# Mutating a nanobody against citrate lyase acyl carrier protein

The binder in this study covered a patch of the bacterial citrate lyase acyl carrier protein where an exposed strand edge runs beside a helix. Along the strand, backbone groups were available for hydrogen bonding, while the helix offered a methionine and several charged side chains. The binder, a 125-residue nanobody, reached this surface mainly through its CDR3 loop.

Target sequence: MELKKTAVAGTMESSDIMVTVEPRESGGIVLELTSSVMKQYGRRIERVIRETAAELGVEHALICAVDKGALDCTVRARVSAAIFRAAERENITWEVGK

Starting nanobody: QVQLVESGGGLVQAGGSLRLACIASGRTSSLLSMAWFRQAPGKEREFVAAINLRDGSTYYGESVKGRFTISRDNAKNTVYLQMNRLKPEDTAVYFCAASKTLWNDMDEPEFYDFWGQGTQVTVSS

In silico complex, binder last:
Amino acid sequence: MELKKTAVAGTMESSDIMVTVEPRESGGIVLELTSSVMKQYGRRIERVIRETAAELGVEHALICAVDKGALDCTVRARVSAAIFRAAERENITWEVGK
Amino acid sequence: QVQLVESGGGLVQAGGSLRLACIASGRTSSLLSMAWFRQAPGKEREFVAAINLRDGSTYYGESVKGRFTISRDNAKNTVYLQMNRLKPEDTAVYFCAASKTLWNDMDEPEFYDFWGQGTQVTVSS
């Protein structure tokens, strides 16, 4: 999936994660991660972020995430939303007859 | 895949200086941070210094602040540790580490993905 712009999903609220996705030309997926539960769940959050980006076919991006204790499903949803927005694919998701 | 190779270790008298280098090879464009840790015999691995490879910000352990300086070259594949006013308690194996993720806790060894084999620094009295 080709990323065309920087996009954001999620919030800084409790139990959420704010995810910013910025296109890059090279360097793979690079991640900046801040989490209120870093020692306990940091590697798990990192894994969910990287797996979600890979499943959506993102090869190069900077992902900045600020986590306030999001569940794995919330992490996946926010990363996915930010990636779709960055790829300008929102219209495909909302189109009638899909 | 990233490989880290340390160099510059050796024997030095107390009060002297050494400069360590860590050369990264492989897929180095994915790295966001590099750090130095050290381990003396019978002790746990101790954080020494770290550098954010995106913005150049540096971080130091309390025992070395003011004496050690971490820096990088313009090619961003090599990180240095300048060690001044060395003390016998600085004697340790110094390990270079690197991560593909920038963590808000840069002083935790479990958050580094790649490690060098270490270089011995011995400070004699």

All structures and binding effects here came from computation, not measurement. Residues are numbered sequentially along each chain, without an antibody numbering scheme. Each round mutated the reference, meaning the best nanobody so far.

## Round 1: K100S

Lys100 in CDR3 hydrogen-bonded through its backbone to the target's Arg50, placing like charges close together. The binder bearing K100S was predicted to stick better than the starting design and became the reference. Ser100 kept that bond, added another to Arg50, and paired its backbone with the target's Leu31. Relief of charge repulsion probably helped.

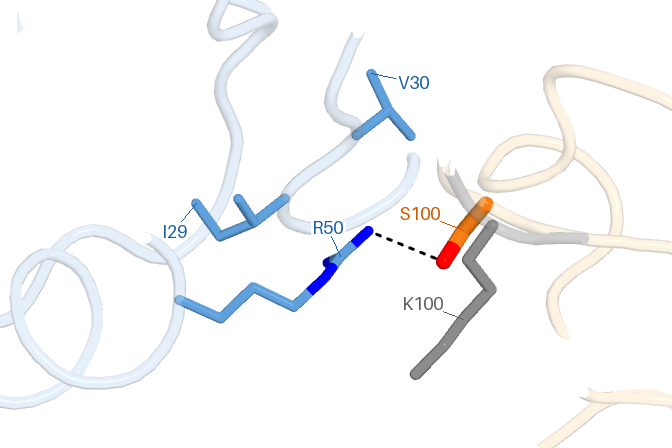
K100S beside the target's Ile29, Val30 and Arg50, with the old side chain gray, the new one orange and target residues blue. Each close-up shows one of several predicted models, with close polar atoms joined by dashes; the text follows the consensus of the predictions, so the two can differ.

## Round 2: N104L

Asn104 in CDR3 paired its backbone with the target's Leu33, rested against Thr34 and Met38, and hydrogen-bonded to the Ser35 backbone. With N104L, predicted binding fell sharply, and the mutation was dropped. No reliable pose emerged. Leucine is similar in size but lacks the amide that probably secured the loop here.

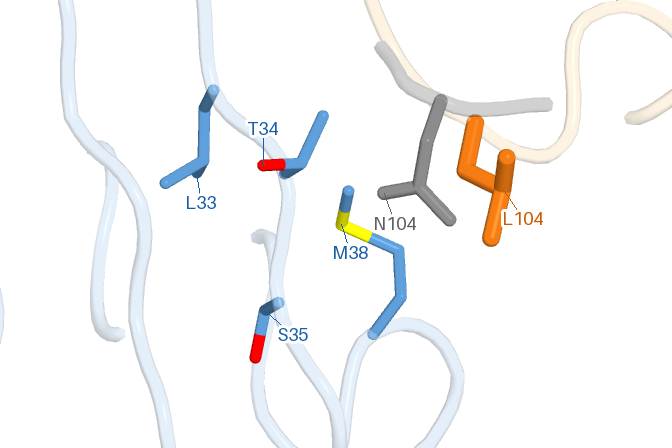
N104L near the target's Leu33, Thr34, Ser35 and Met38.

## Round 3: T101Y

Thr101 in CDR3 lay against the target's Leu31 and hydrogen-bonded to Glu46 and Arg50. The T101Y binder was modelled as binding far more loosely and was set aside. Its placement was uncertain, but tyrosine was plausibly too large for this spot between strand and helix.

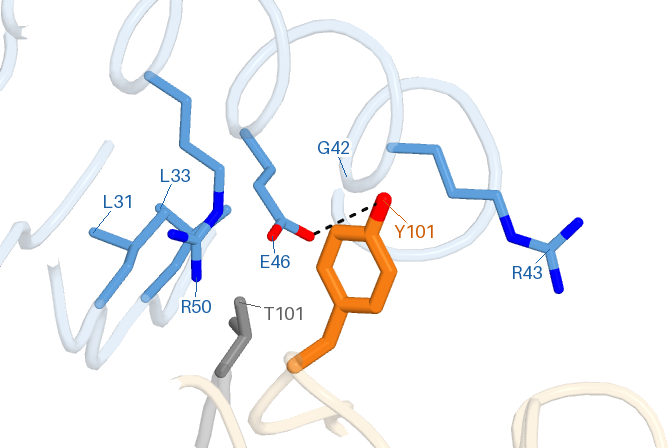
T101Y among target residues including Leu31, Glu46 and Arg50.

## Round 4: D113Y

Asp113 in CDR3 formed a salt bridge with the target's Arg43, although it also sat near the like-charged Glu46. The binder bearing D113Y was expected to stick far worse, so Asp113 stayed. No dependable complex was found. Losing the salt bridge, or adding bulk, apparently outweighed any relief of repulsion.

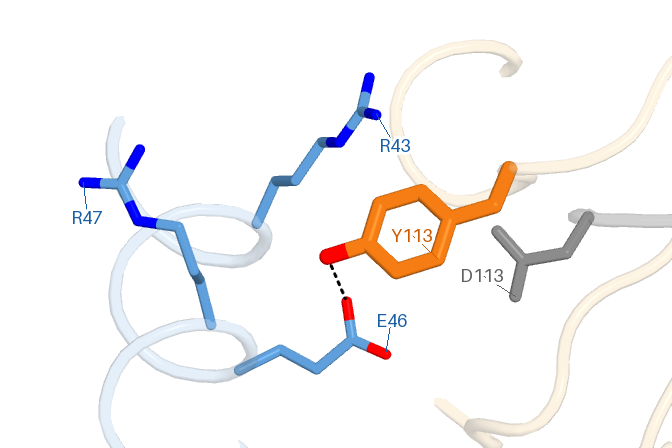
D113Y beside the target's Arg43, Glu46 and Arg47.

## Round 5: L32A

Leu32 in CDR1 leaned on the target's Val30 and Leu31. With L32A, computed binding went up, and this became the reference. Ala32 only grazed those residues, and Ser100 lost a hydrogen bond to the target's Arg50. However, the binder's Ser30 gained a backbone pairing with the target's Gly27, and Arg54 in CDR2 reached the target's Leu62. The smaller side chain may have let neighboring loops settle closer.

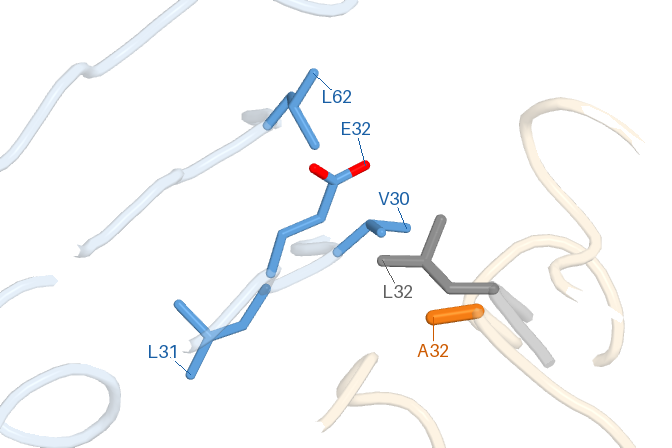
L32A near the target's Val30, Leu31, Glu32 and Leu62.

## Round 6: S30L/N104Y/D113P

The binder's Ser30 paired with the target's Gly27, Asn104 held the end of the target strand, and Asp113 bridged to the target's Arg43. The triple mutant was predicted to bind far more loosely and was discarded. It had no trustworthy pose. Blame could not be apportioned, though positions 104 and 113 had each already proved sensitive alone.

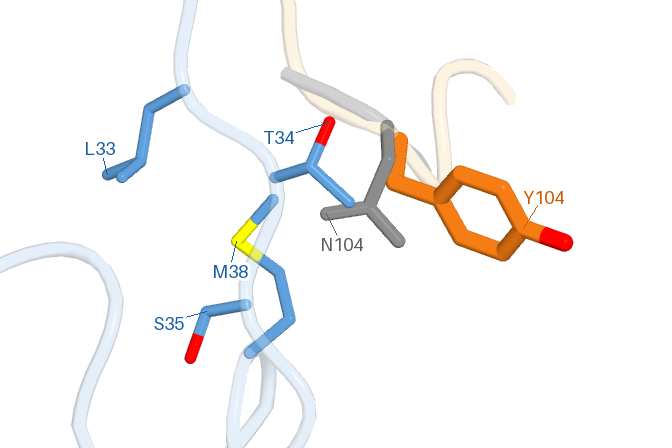
N104Y near the target's Leu33, Thr34, Ser35 and Met38.

## Round 7: S29Y

Ser29 in CDR1 touched Gly27 in a target loop. The binder bearing S29Y was predicted to stick worse than the reference and was not kept. Tyr29 reached the target's Gly27 and Gly28, but the backbone pairings made by the binder's Ser30 and Ser100 disappeared. The ring may have nudged both loops out of alignment.

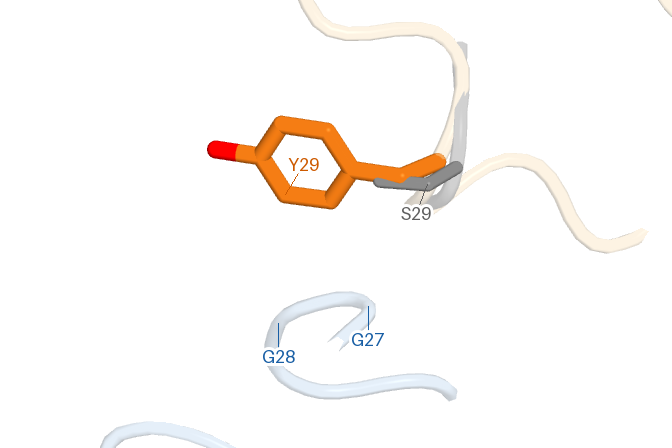
S29Y against the target's Gly27 and Gly28.

## Round 8: Y112L

Tyr112 in CDR3 only brushed the target's Arg43. With Y112L, modelled binding went down, so tyrosine remained. Leu112 made the same faint contact, leaving the loss unexplained by the interface.

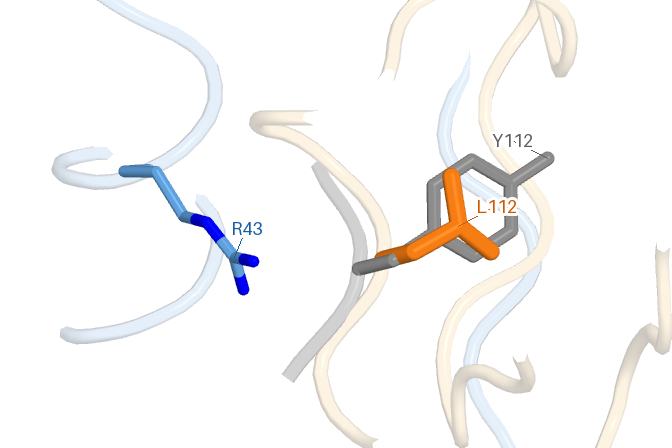
Y112L beside the target's Arg43.

## Round 9: S29Q/M34T/L102V

In CDR1, Ser29 touched the target's Gly27, while Met34 had no lasting target contact. Leu102 in CDR3 paired its backbone with the target's Leu31 and Leu33 and lay against Glu32. This combination was computed to bind more tightly, and all three mutations entered the reference.

Gln29 added hydrogen bonds to the target's Arg24 and Ser26, Val102 preserved the leucine's contacts, and Thr34 stayed off the interface. The binder's Asp105 also met the target's Met38. Glutamine's polar reach and valine's preference for strands could both have helped, but no mutation was isolated.

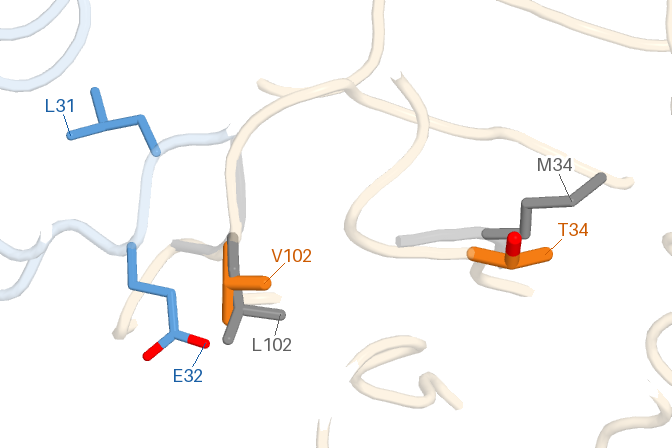
L102V and M34T, with the target's Leu31 and Glu32.

## Round 10: W103F/Y112E/D113Y

Trp103 in CDR3 nestled among the target's Leu33, Met38, Gly42, Arg43 and Glu46. The binder's Tyr112 skimmed that arginine, and Asp113 formed a salt bridge with it. The binder bearing all three mutations was expected to stick far worse and was rejected. It could not be placed with confidence. D113Y had been damaging alone, so the other mutations could not be judged.

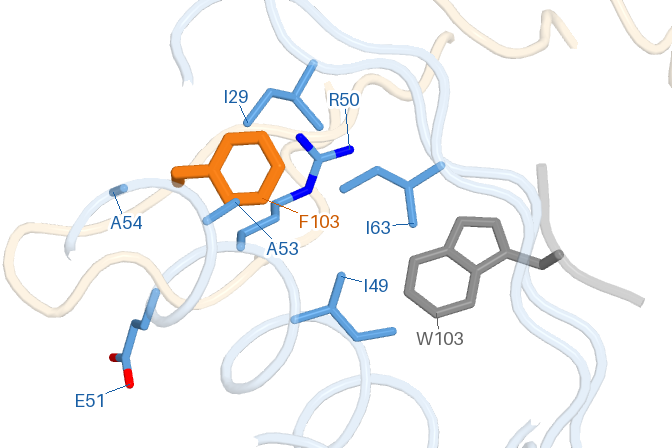
W103F, with the variant laid onto the earlier design's pose, near target residues including Ile29, Ile49 and Arg50.

## Round 11: W103Q

This round changed only the binder's Trp103, which spanned the target's strand and helix. With W103Q, predicted binding dropped steeply, and the reference stood. Gln103 retained only the target's Met38. Although the binder's Thr101 gained contact with the target's Glu46, Gln29 lost its bond to the target's Arg24, and Glu108 no longer lay against the target's Lys39. Glutamine probably could not cover the ring's broad footprint.

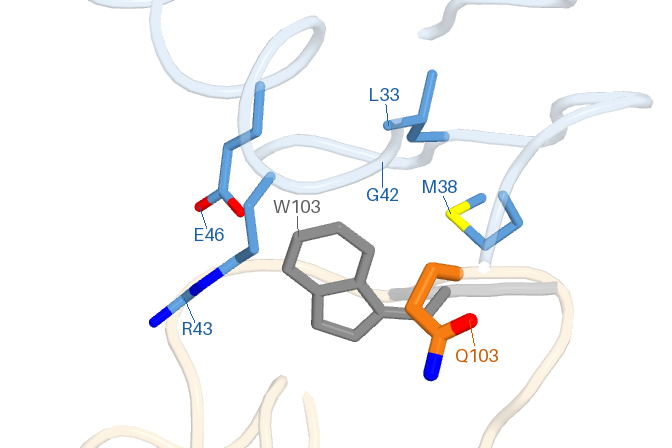
W103Q among the target's Leu33, Met38, Gly42, Arg43 and Glu46.

## Round 12: N104L

N104L returned on the updated reference, where Asn104 still bonded to the backbone of the target's Leu33 and Ser35. Again the mutant was modelled as binding far more loosely and was dropped. This time a pose showed Leu104 merely grazing the target's Leu33, Thr34 and Met38, with its hydrogen bonds gone. The binder's Asp105 also lost Met38. This supported the inference that asparagine's amide held the local backbone in place.

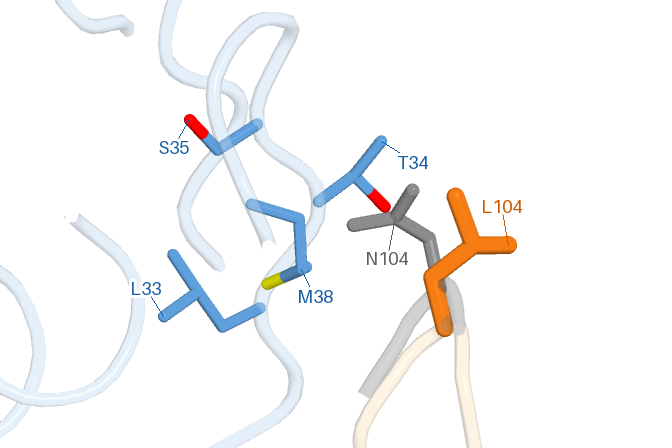
N104L beside the target's Leu33, Thr34, Ser35 and Met38.

## Round 13: W103E

The binder's Trp103 had the target's Arg43 and Glu46 among its neighbors. The binder bearing W103E was predicted to stick far worse, so tryptophan stayed. No convincing pose was found. Glutamate gave up the large nonpolar surface and may also have been repelled by Glu46.

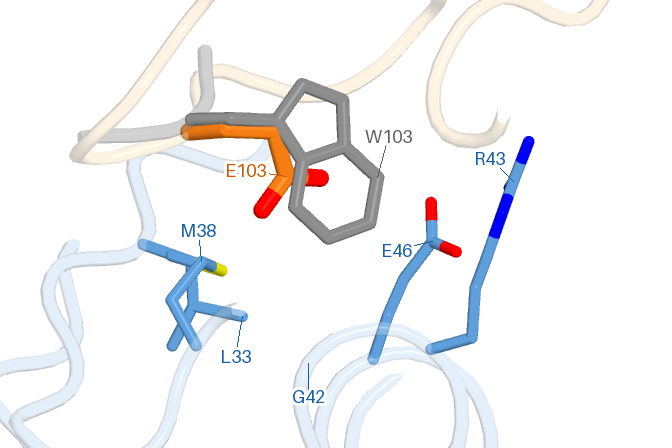
W103E, with the variant laid onto the earlier design's pose, among the target's Leu33, Met38, Gly42, Arg43 and Glu46.

## Round 14: S100T

The binder's Ser100 hydrogen-bonded to the target's Leu31 and Arg50. With S100T, computed binding stayed about the same, and serine was retained. Thr100 made the same bonds, suggesting that either small, neutral hydroxyl side chain suited this position.

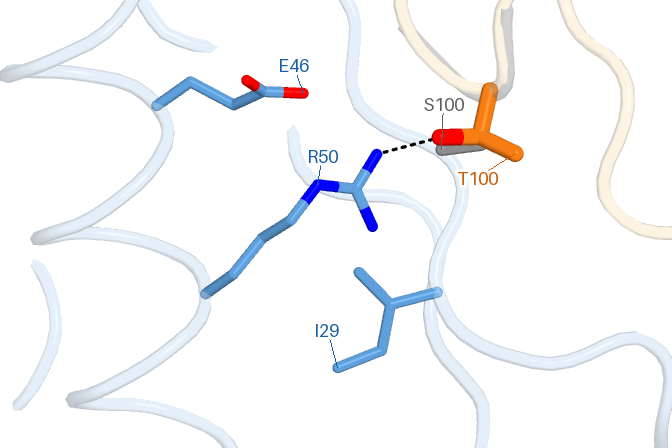
S100T near the target's Ile29, Glu46 and Arg50.

## Round 15: F111S

Phe111 in CDR3 rested against the target's Met38 and Arg43. The F111S binder was expected to bind far more loosely and was set aside. Ser111 scarcely reached Arg43, and both it and the binder's Asp105 lost Met38. Serine was probably too small and polar to cover the methionine and the arginine's hydrocarbon stem.

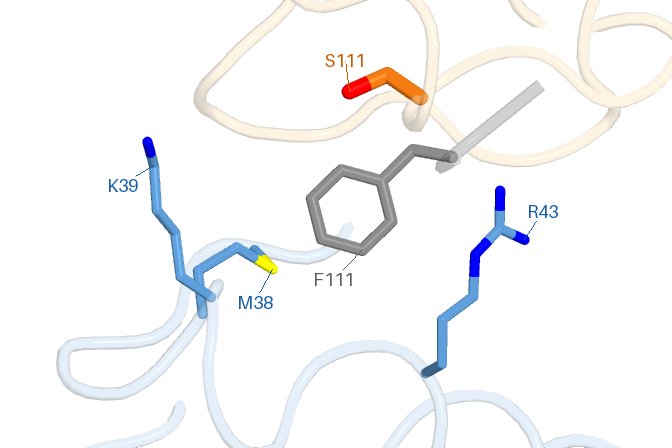
F111S beside the target's Met38, Lys39 and Arg43.

## Round 16: L31K

The binder's Leu31, in CDR1, lightly touched the target's Val30. The binder bearing L31K was predicted to stick worse and was not kept. Lys31 found no steady partner, and the binder's Gln29 and Ser30 lost their bonds to the target's Arg24 and Gly27, respectively. Leucine may have supported the shape of CDR1.

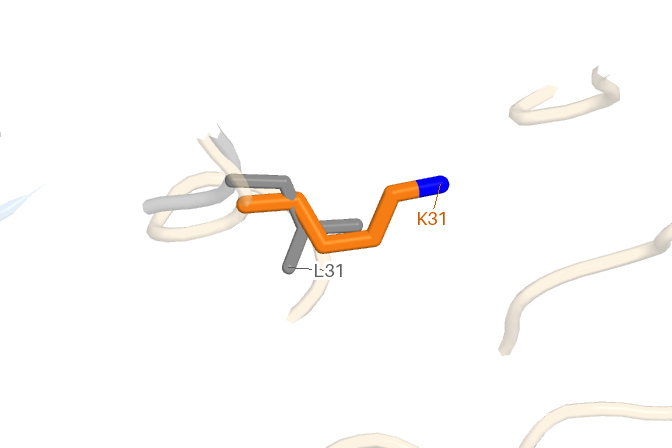
L31K, with no target residue close enough to be drawn.

## Round 17: W103L

Here the binder's Trp103, wedged between the target's strand and helix, gave way to another nonpolar residue. With W103L, modelled binding fell sharply, leaving the reference unchanged. Leu103 kept the target's Leu33 and Met38 but missed Gly42, Arg43 and Glu46. As with glutamine, the binder's Thr101 gained contact with Glu46, while Glu108 stopped lying against the target's Lys39. Hydrophobicity apparently needed to come with size and shape.

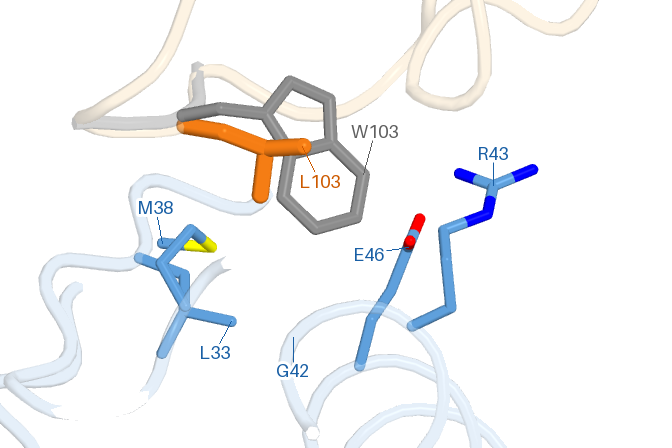
W103L among the target's Leu33, Met38, Gly42, Arg43 and Glu46.

## Round 18: S33A

Ser33 in CDR1 had no persistent contact with the target. The S33A binder was computed to bind more tightly and became the reference. Ala33 also stayed off the interface, but the binder's Phe111 gained contact with the target's Lys39. Any benefit was presumably indirect, and the contacts did not reveal its cause.

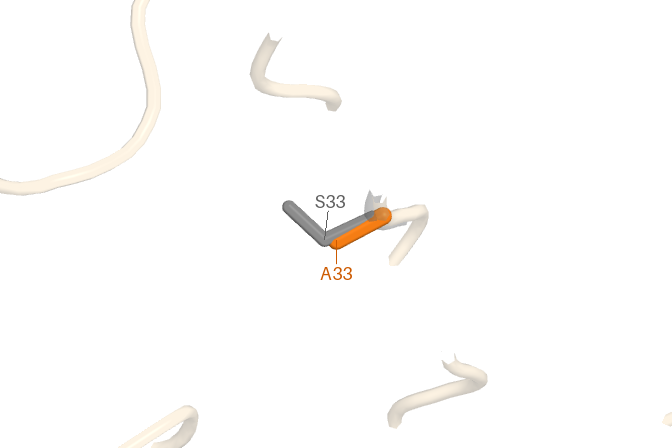
S33A, with no target residue near enough to be drawn.

## What the target wants from a binder

The best design carried S29Q/L32A/S33A/M34T/K100S/L102V. It had a confidently modelled interface and was predicted to bind far better than the starting nanobody.

Final nanobody: QVQLVESGGGLVQAGGSLRLACIASGRTQSLAATAWFRQAPGKEREFVAAINLRDGSTYYGESVKGRFTISRDNAKNTVYLQMNRLKPEDTAVYFCAASSTVWNDMDEPEFYDFWGQGTQVTVSS

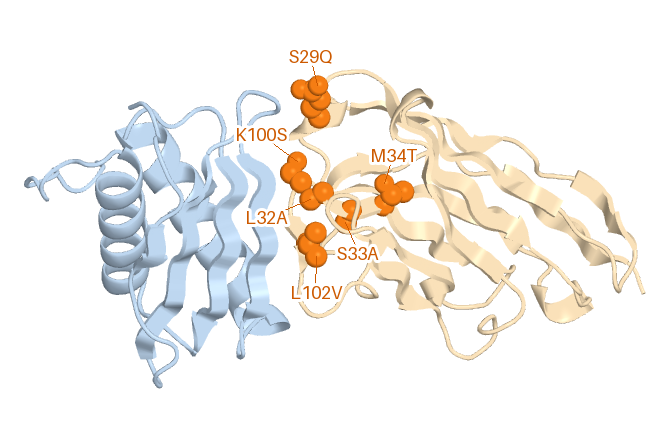
The whole final complex, with the target pale blue, the binder pale orange and side chains that differ from the start as orange spheres.

The predictions favor a CDR3 that pairs with the target's strand at Leu31 and Leu33. On the binder, that means serine or threonine at 100, a compact threonine at 101, valine or leucine at 102, and asparagine at 104. Against the target's helix, they favor the binder's large aromatic Trp103 and Phe111, along with Asp113 facing the target's Arg43. The binder's Glu108 and Arg54 also formed salt bridges with the target's Lys39 and Glu32, respectively, but were never mutated.

In CDR1, the predictions favor alanine at 32 and 33 and leucine at 31, with glutamine at 29 supported only in combination. They argue against a positive charge beside the target's Arg50, tyrosine at binder positions 29, 101 or 113, a nonpolar replacement for Asn104, and smaller side chains at 103 or 111. Even the peripheral Tyr112 was better left in place.